How does a small helical protein hold on to a surface where greasy side chains lie right beside charged ones? That is the problem posed by this site on YceD, the large ribosomal RNA subunit accumulation protein of Hylemonella gracilis. Covering its methionine, leucines and phenylalanine means approaching carboxylates and arginines, which give up their water reluctantly.

The target sequence: MNAYHPRHLDVAAFAGAGAVLERDDAQADFERVLAETDGRGADRAVHWRAEGERQEDASGHARHWLHLRAETVLSLTCQRCLEPVDMPLAVERSFRFVSTEAQAEIEDEESQEDVLAISREFDLLALVEDELLMELPLAPTHENCPSQPSFTVADADFKEIAEDKPNPFAALAALRPGKGGKG

The starting binder, 66 residues in three helices: MDPEEELQELLQQMRRLVRRRTNGKGADEEFEELIAEIVKEADEEYAPPFRRQIKILLKIWRRRRQ

Structure prediction before any mutation:
Amino acid sequence: MNAYHPRHLDVAAFAGAGAVLERDDAQADFERVLAETDGRGADRAVHWRAEGERQEDASGHARHWLHLRAETVLSLTCQRCLEPVDMPLAVERSFRFVSTEAQAEIEDEESQEDVLAISREFDLLALVEDELLMELPLAPTHENCPSQPSFTVADADFKEIAEDKPNPFAALAALRPGKGGKG
Amino acid sequence: MDPEEELQELLQQMRRLVRRRTNGKGADEEFEELIAEIVKEADEEYAPPFRRQIKILLKIWRRRRQ
């Protein structure tokens, strides 16, 4: 009998038991990821492993952790030749789960931790999907394209933007401490 | 300054912010407003893959806040 359902995971029970889930799920089960491949590779596996851990901090308070690894190969669109290119992705991250009250307290402090809301019905597959999407390469390309690249409007537009305009995202860069550059 | 390199740095900083969204009250509202403004500007001026990645990050950030 499987004690844990990955789309309805009781995170505290999973962490308290030190449980492990490790599965291969089809890319088709990850609709947001499949949107990025235009449906290519839908039957390819996303291999992922989640390990729960309950830990005591120095004050004796329990901490609930989830340690996640995931890997797959996505068929993305090469930005040079516009043909499919296989791009391997791999992620490894640890998450601390906190109650809504503790999360609000943490939000009043600067924190370096990856923190998620504790849940009895946590969607772990959505987490795997989020983390893969965050690691998508911006401009995937072949090492050697299968066809000759041609001039594209995208290449010309990107170069013009680079040479003629200040970076409109300079305000976001100001969120980083110690970066004084202007765009 | 290489604009592609600047765009990649910016994207990486956004990923870090999305993953650290639990900083301070008010920071979440400021972050959401800033990202929405950047997404609005990116619709007209920037390469589609960059605009798409920013929108993906904003959606993840909103989901994790809800």

None of these binders has been made or assayed, so every structure and binding effect is a prediction. Each design is built from, and compared with, the best one so far, called the template. All mutations are in the binder.

What happens with T22L, in the loop after helix 1, together with D28K in helix 2?

Result: The pair is computed to be strongly unfavorable. T22 grazes target Q103 and V115, whereas L22 grazes target M134, and position 28 has no lasting partner either way. The binder shifts, losing packing against target F169 and L172, which may explain the cost.

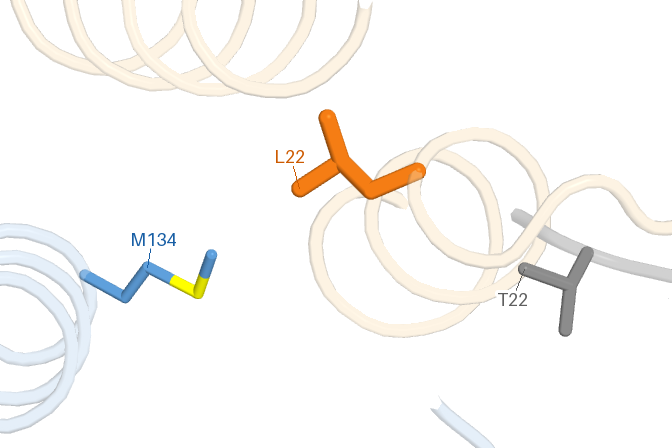
T22L near target M134, with the old side chain gray, the new one orange and target residues blue. Only one of the repeated predictions is pictured each time, with dashes for its possible hydrogen bonds; the description keeps to bonds found in a majority of the models.

Suppose two side chains on helix 3 shrink, through F50A and Q53N?

Result: This is computed to be favorable, and the design becomes the template. F50 rests on target L138 and F169, which A50 only brushes. Q53 hydrogen-bonds to the backbone of target L133, while N53 just reaches target L136, P137 and L138. The gain may come from an accompanying shift: binder P3 and L10 lose contacts, but R21 finds target E101, D108 and L116. Neither mutation can be credited alone.

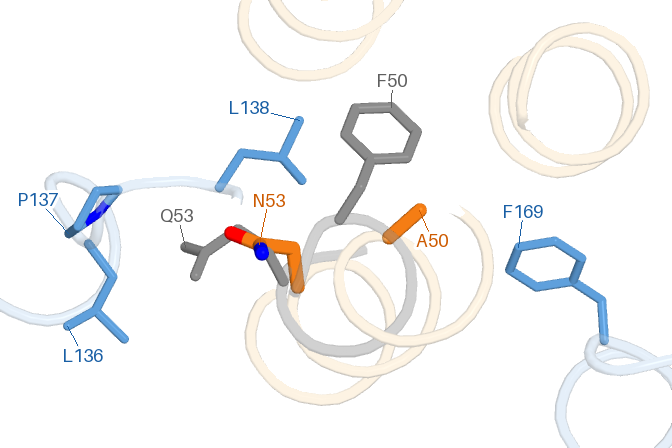
F50A and Q53N with target L136, P137, L138 and F169.

How about D28S in helix 2, combined with L58A in helix 3?

Result: Together they are computed to be very unfavorable. Position 28 still has no steady partner, and alanine gives up the contact of L58 with target L175. The binder moves, gaining some packing but loosening the hold of its R21 and Y46. The missing leucine is a plausible cause, though it is not isolated.

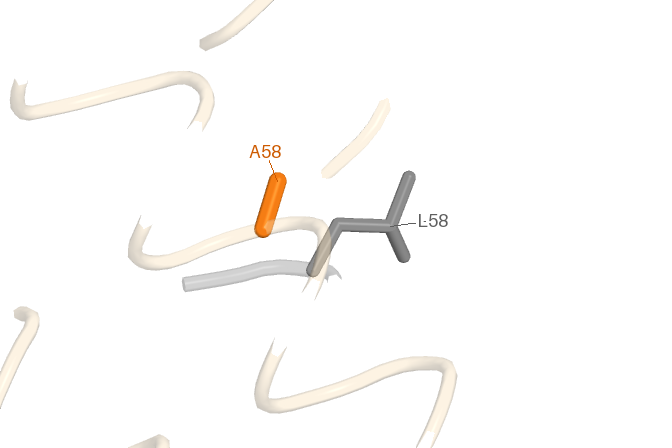
L58A, with no target residue near enough to draw.

What does R21P do in the loop after helix 1?

Result: Proline here is computed to be unfavorable. R21 makes a salt bridge to target E101, a backbone hydrogen bond to D108 and a contact with L116. In a shifted pose, P21 lies against target Q103 and V115 instead. Proline lacks both charge and a backbone NH, and its new packing apparently does not compensate.

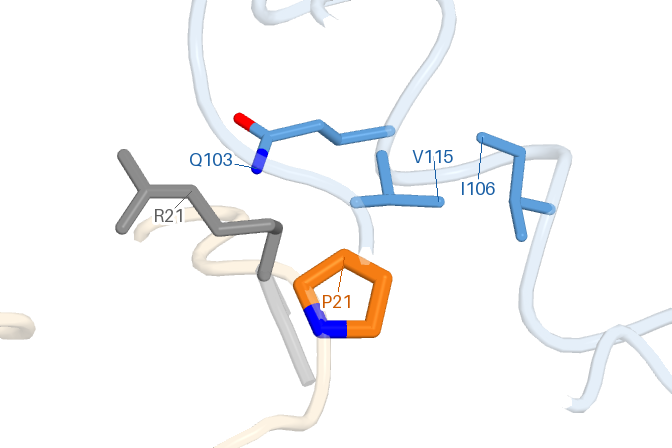
R21P with target Q103, I106 and V115.

And if helix 1 takes both Q8M and R20H?

Result: The combination is computed to be highly unfavorable. In the template, Q8 touches target L138 and R20 touches target D108. The variant cannot be placed reliably, so its contacts are unknown. A shorter, mostly neutral histidine may suit that acidic target loop less well, but either mutation could be responsible.

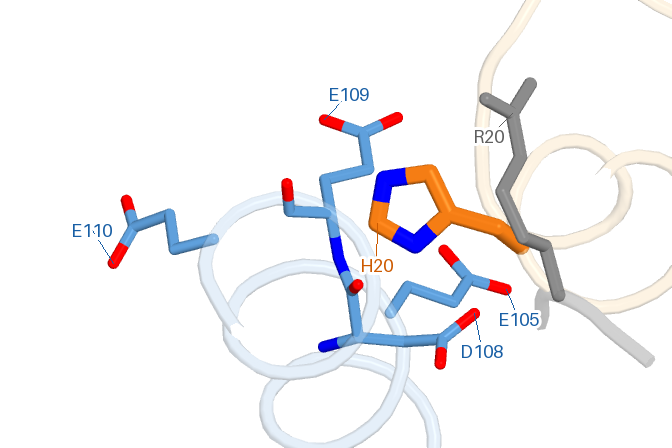
R20H overlaid on the template pose, with target E105, D108, E109 and E110.

What follows from R19I, near the end of helix 1?

Result: This single mutation is computed to be strongly unfavorable. R19 forms salt bridges with target E131 and E135 while lying against M134 and the like-charged R93. With isoleucine, no dependable binding arrangement emerges. A branched hydrocarbon cannot pair with carboxylates, which probably matters here.

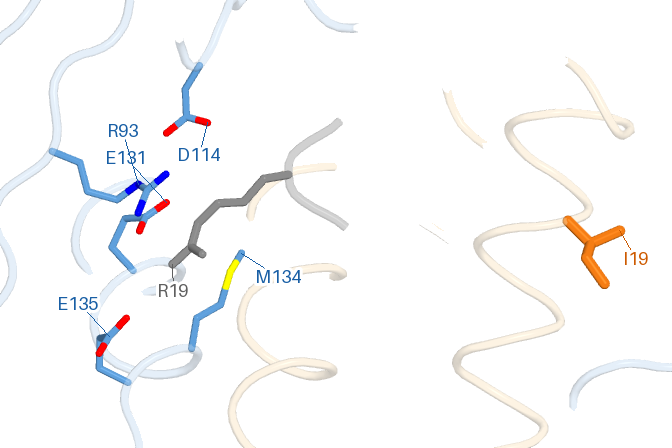
R19I overlaid on the template pose, with target R93, D114, E131, M134 and E135.

What if the same position reverses its charge, as R19E?

Result: Reversal, too, is computed to be very unfavorable, and the binder's placement is uncertain. Glutamate might attract target R93, but it would also face E131 and E135, the target partners of R19. Those two acids seem to set the preference.

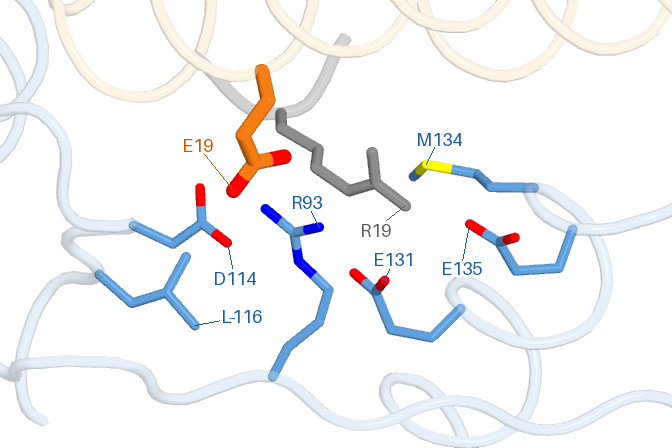
R19E overlaid on the template pose, with target R93, D114, L116, E131, M134 and E135.

How does the middle of helix 1 respond to L11Y?

Result: The larger ring is computed to be unfavorable by a wide margin. L11 sits against target L138, whereas Y11 finds no steady contact, and binder Q8 loses L138 as well. New contacts appear, including a salt bridge from binder R15 to target E135, but they apparently cannot replace the fit around that leucine.

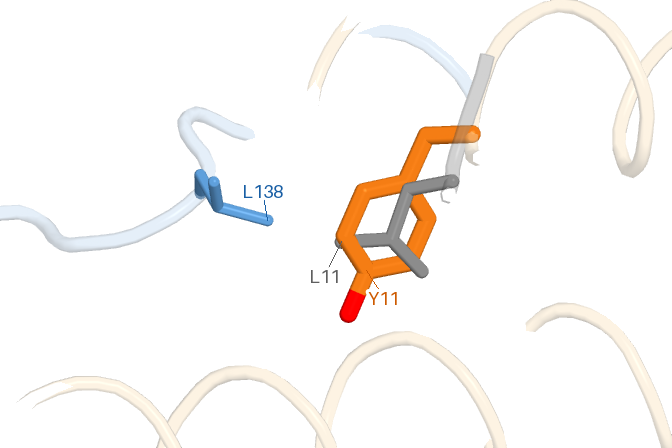
L11Y beside target L138.

Where does R51I, in helix 3, leave us?

Result: It is computed to be roughly neutral, and the template stays. R51 leans on target F169, while I51 meets target P168 and L172. One nonpolar contact seems to stand in for another, suggesting that the charge matters little.

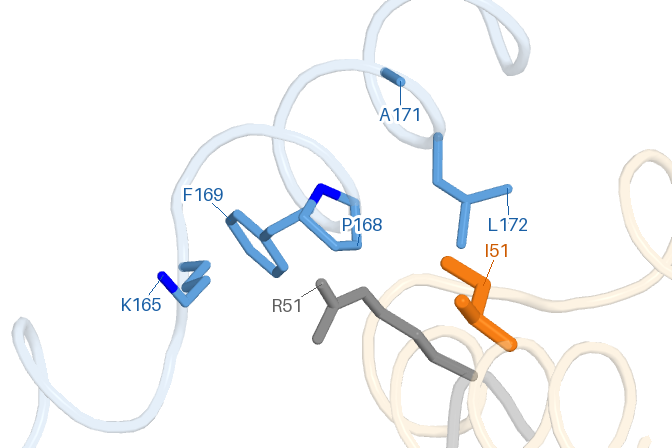
R51I with target K165, P168, F169, A171 and L172.

What about exchanging two charges for hydrophobic groups, with E32W in helix 2 and R62I in helix 3?

Result: The exchange is computed to be highly unfavorable. In the template, E32 forms a salt bridge with target R176, and R62 skims target L175. The variant has no trustworthy pose, so contacts cannot settle the cause. Placing greasy bulk where water may reach it is one possibility.

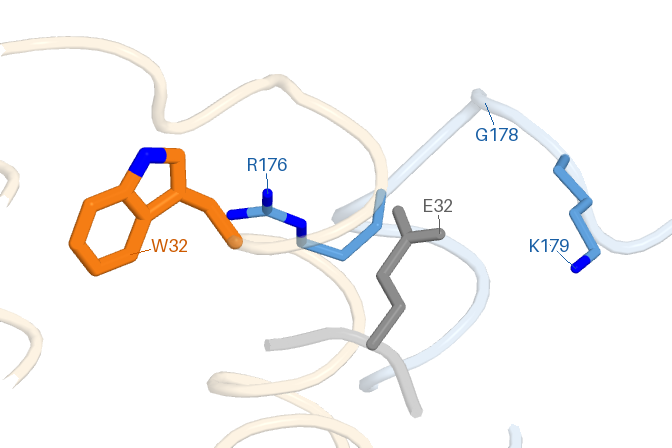
E32W overlaid on the template pose, with target R176, G178 and K179.

Suppose two arginines become leucines, R15L in helix 1 and R21L in the following loop?

Result: This design is computed to be strongly unfavorable, with no reliable placement. R15 lies on target M134 and hydrogen-bonds to its backbone, while R21 pairs with target E101. A leucine side chain can make neither polar interaction, though we cannot tell how the cost divides.

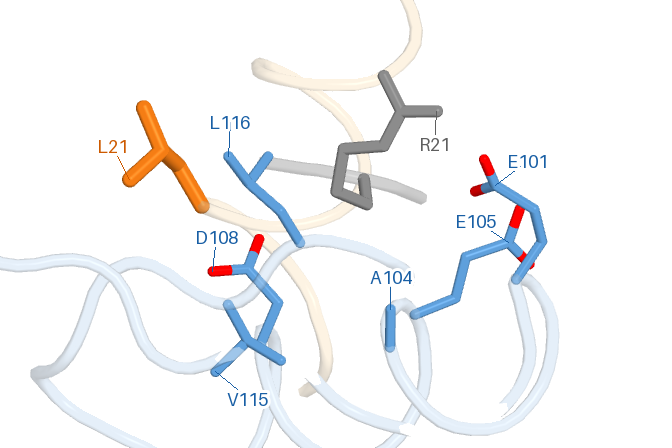
R21L overlaid on the template pose, with target E101, A104, E105, D108, V115 and L116.

Back on helix 1, how does the polar but uncharged R19Q fare?

Result: Glutamine is computed to be unfavorable, though less so than isoleucine or glutamate. In a shifted pose, Q19 keeps the contact with target M134 but lacks the salt bridges to E131 and E135. All three replacements point to a preference for a long, positive side chain.

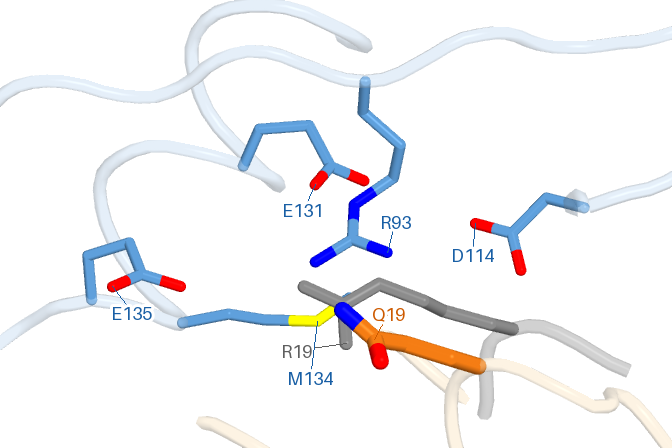
R19Q with target R93, D114, E131, M134 and E135.

What comes of pairing R20N in helix 1 with I60S in helix 3?

Result: These mutations are computed to be very unfavorable, leaving the pose unresolved. In the template, R20 contacts target D108, and I60 covers target D130 and M134. A small, polar serine would probably leave the methionine less buried, although R20N may contribute too.

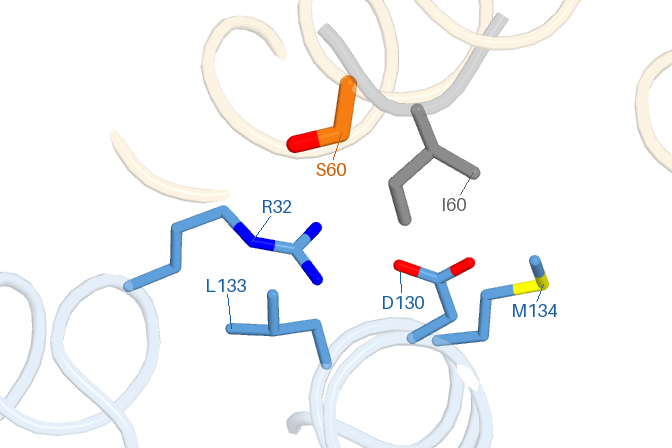
I60S overlaid on the template pose, with target R32, D130, L133 and M134.

What would you expect from R51P in helix 3?

Result: It is computed to be severely unfavorable, and no convincing complex is found. Losing the contact of R51 with target F169 is an unlikely explanation, since isoleucine is tolerated. More probably, proline disturbs the helix by removing a backbone hydrogen bond.

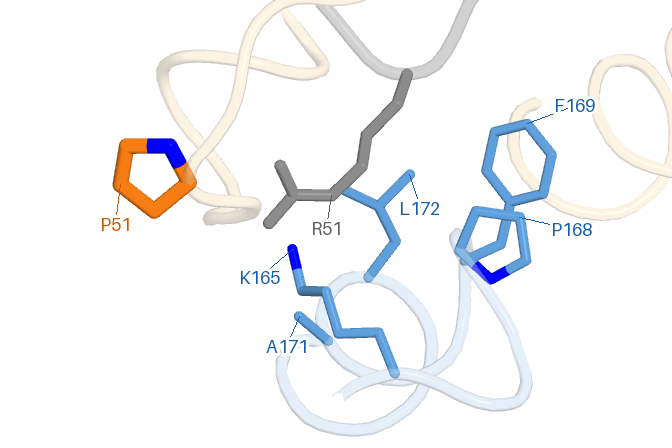
R51P overlaid on the template pose, with target K165, P168, F169, A171 and L172.

And two tryptophans, V18W in helix 1 and A47W in helix 3?

Result: The added bulk is computed to be strongly unfavorable. V18 nestles against target M134 and A47 lightly touches target F169, but the variant cannot be positioned with confidence. An indole at either site may crowd the interface or the binder's own fold.

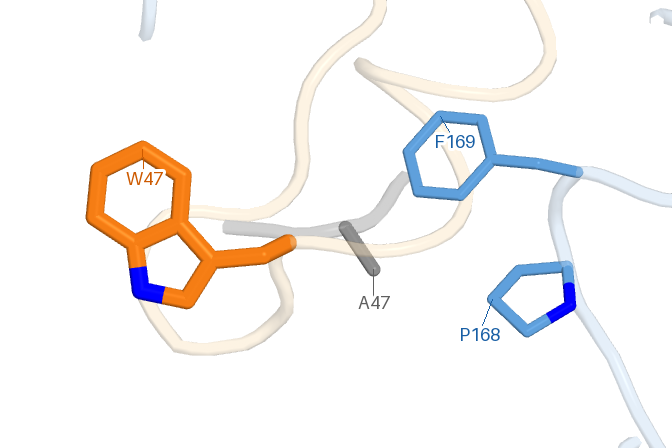
A47W overlaid on the template pose, with target P168 and F169.

What happens when an acid in helix 2 becomes its amide, E32Q?

Result: The mutation is computed to make little difference and is not carried forward. The salt bridge to target R176 disappears, and Q32 gains no regular partner. That bridge therefore looks dispensable, and its loss alone is unlikely to explain the outcome of E32W with R62I.

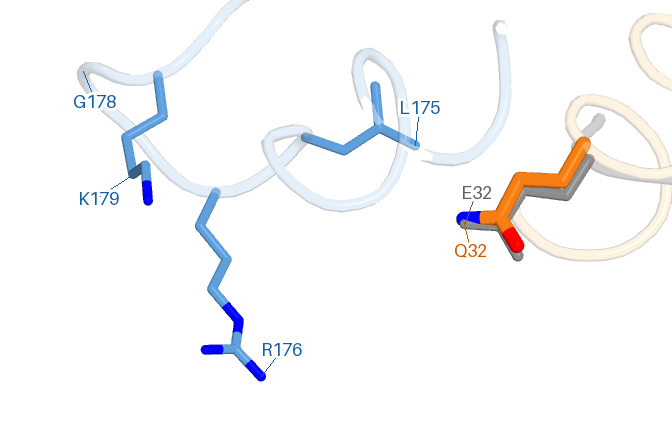
E32Q with target L175, R176, G178 and K179.

How does a charge reversal on helix 3, K59D, turn out?

Result: Aspartate is computed to be favorable, and this design becomes the template. K59 has no steady target contact, whereas D59 forms a salt bridge with target R32. Binder R63 also lies near that arginine, so the acid may relieve a cluster of positive charge. As the pose shifts, binder R64 reaches target L116, while R20 loses target D108 and R21 loses its bonds to target E101 and D108.

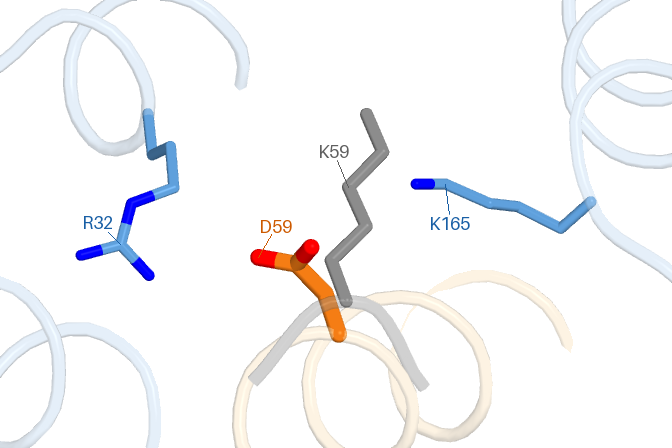
K59D with target R32 and K165.

The best design overall carries F50A, Q53N and K59D. It is computed to be far more favorable than the start, and its interface is predicted with confidence.

Its sequence: MDPEEELQELLQQMRRLVRRRTNGKGADEEFEELIAEIVKEADEEYAPPARRNIKILLDIWRRRRQ

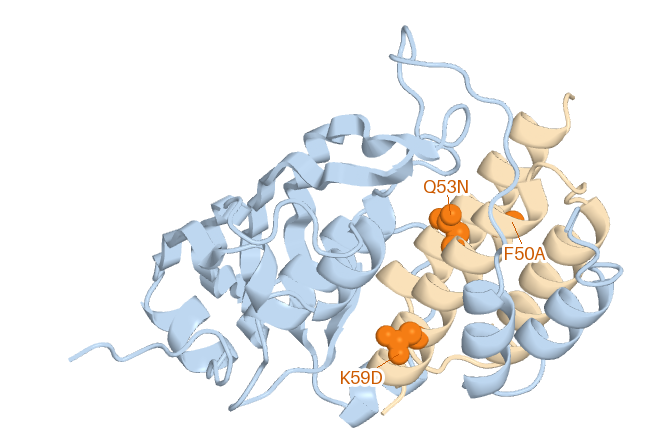
The whole final complex, with the target pale blue, the binder pale orange and the side chains that differ from the start as orange spheres.

So what does this target want from a binder? The predictions favor an interface carried mainly by helices 1 and 3, with moderately sized nonpolar side chains at its center. Binder V18, L57 and I60 surround target M134, and binder I56 covers target L133. Binder L7, Q8, Y46 and P49 gather around target L138, while binder I54 meets target F169. The smaller A50 and N53 are favored as a pair.

Around that center, the predictions favor matched charges. The clearest cases are arginine at binder position 19, facing target E131 and E135, and aspartate at 59, facing target R32. Binder R52 pairs with target E36, binder R64 with target D130 and E131, and binder R15 bonds to the backbone of target M134, though none of these three is mutated alone. The charges at binder positions 32 and 51 appear optional.

The predictions argue against removing the positive charge at binder position 19, putting proline at 21 or 51, and replacing L11 with tyrosine. Less certainly, because the mutations come in pairs, they also discourage tryptophan at 18, 32 or 47, shrinking L58 or I60, and giving up R15 or R20.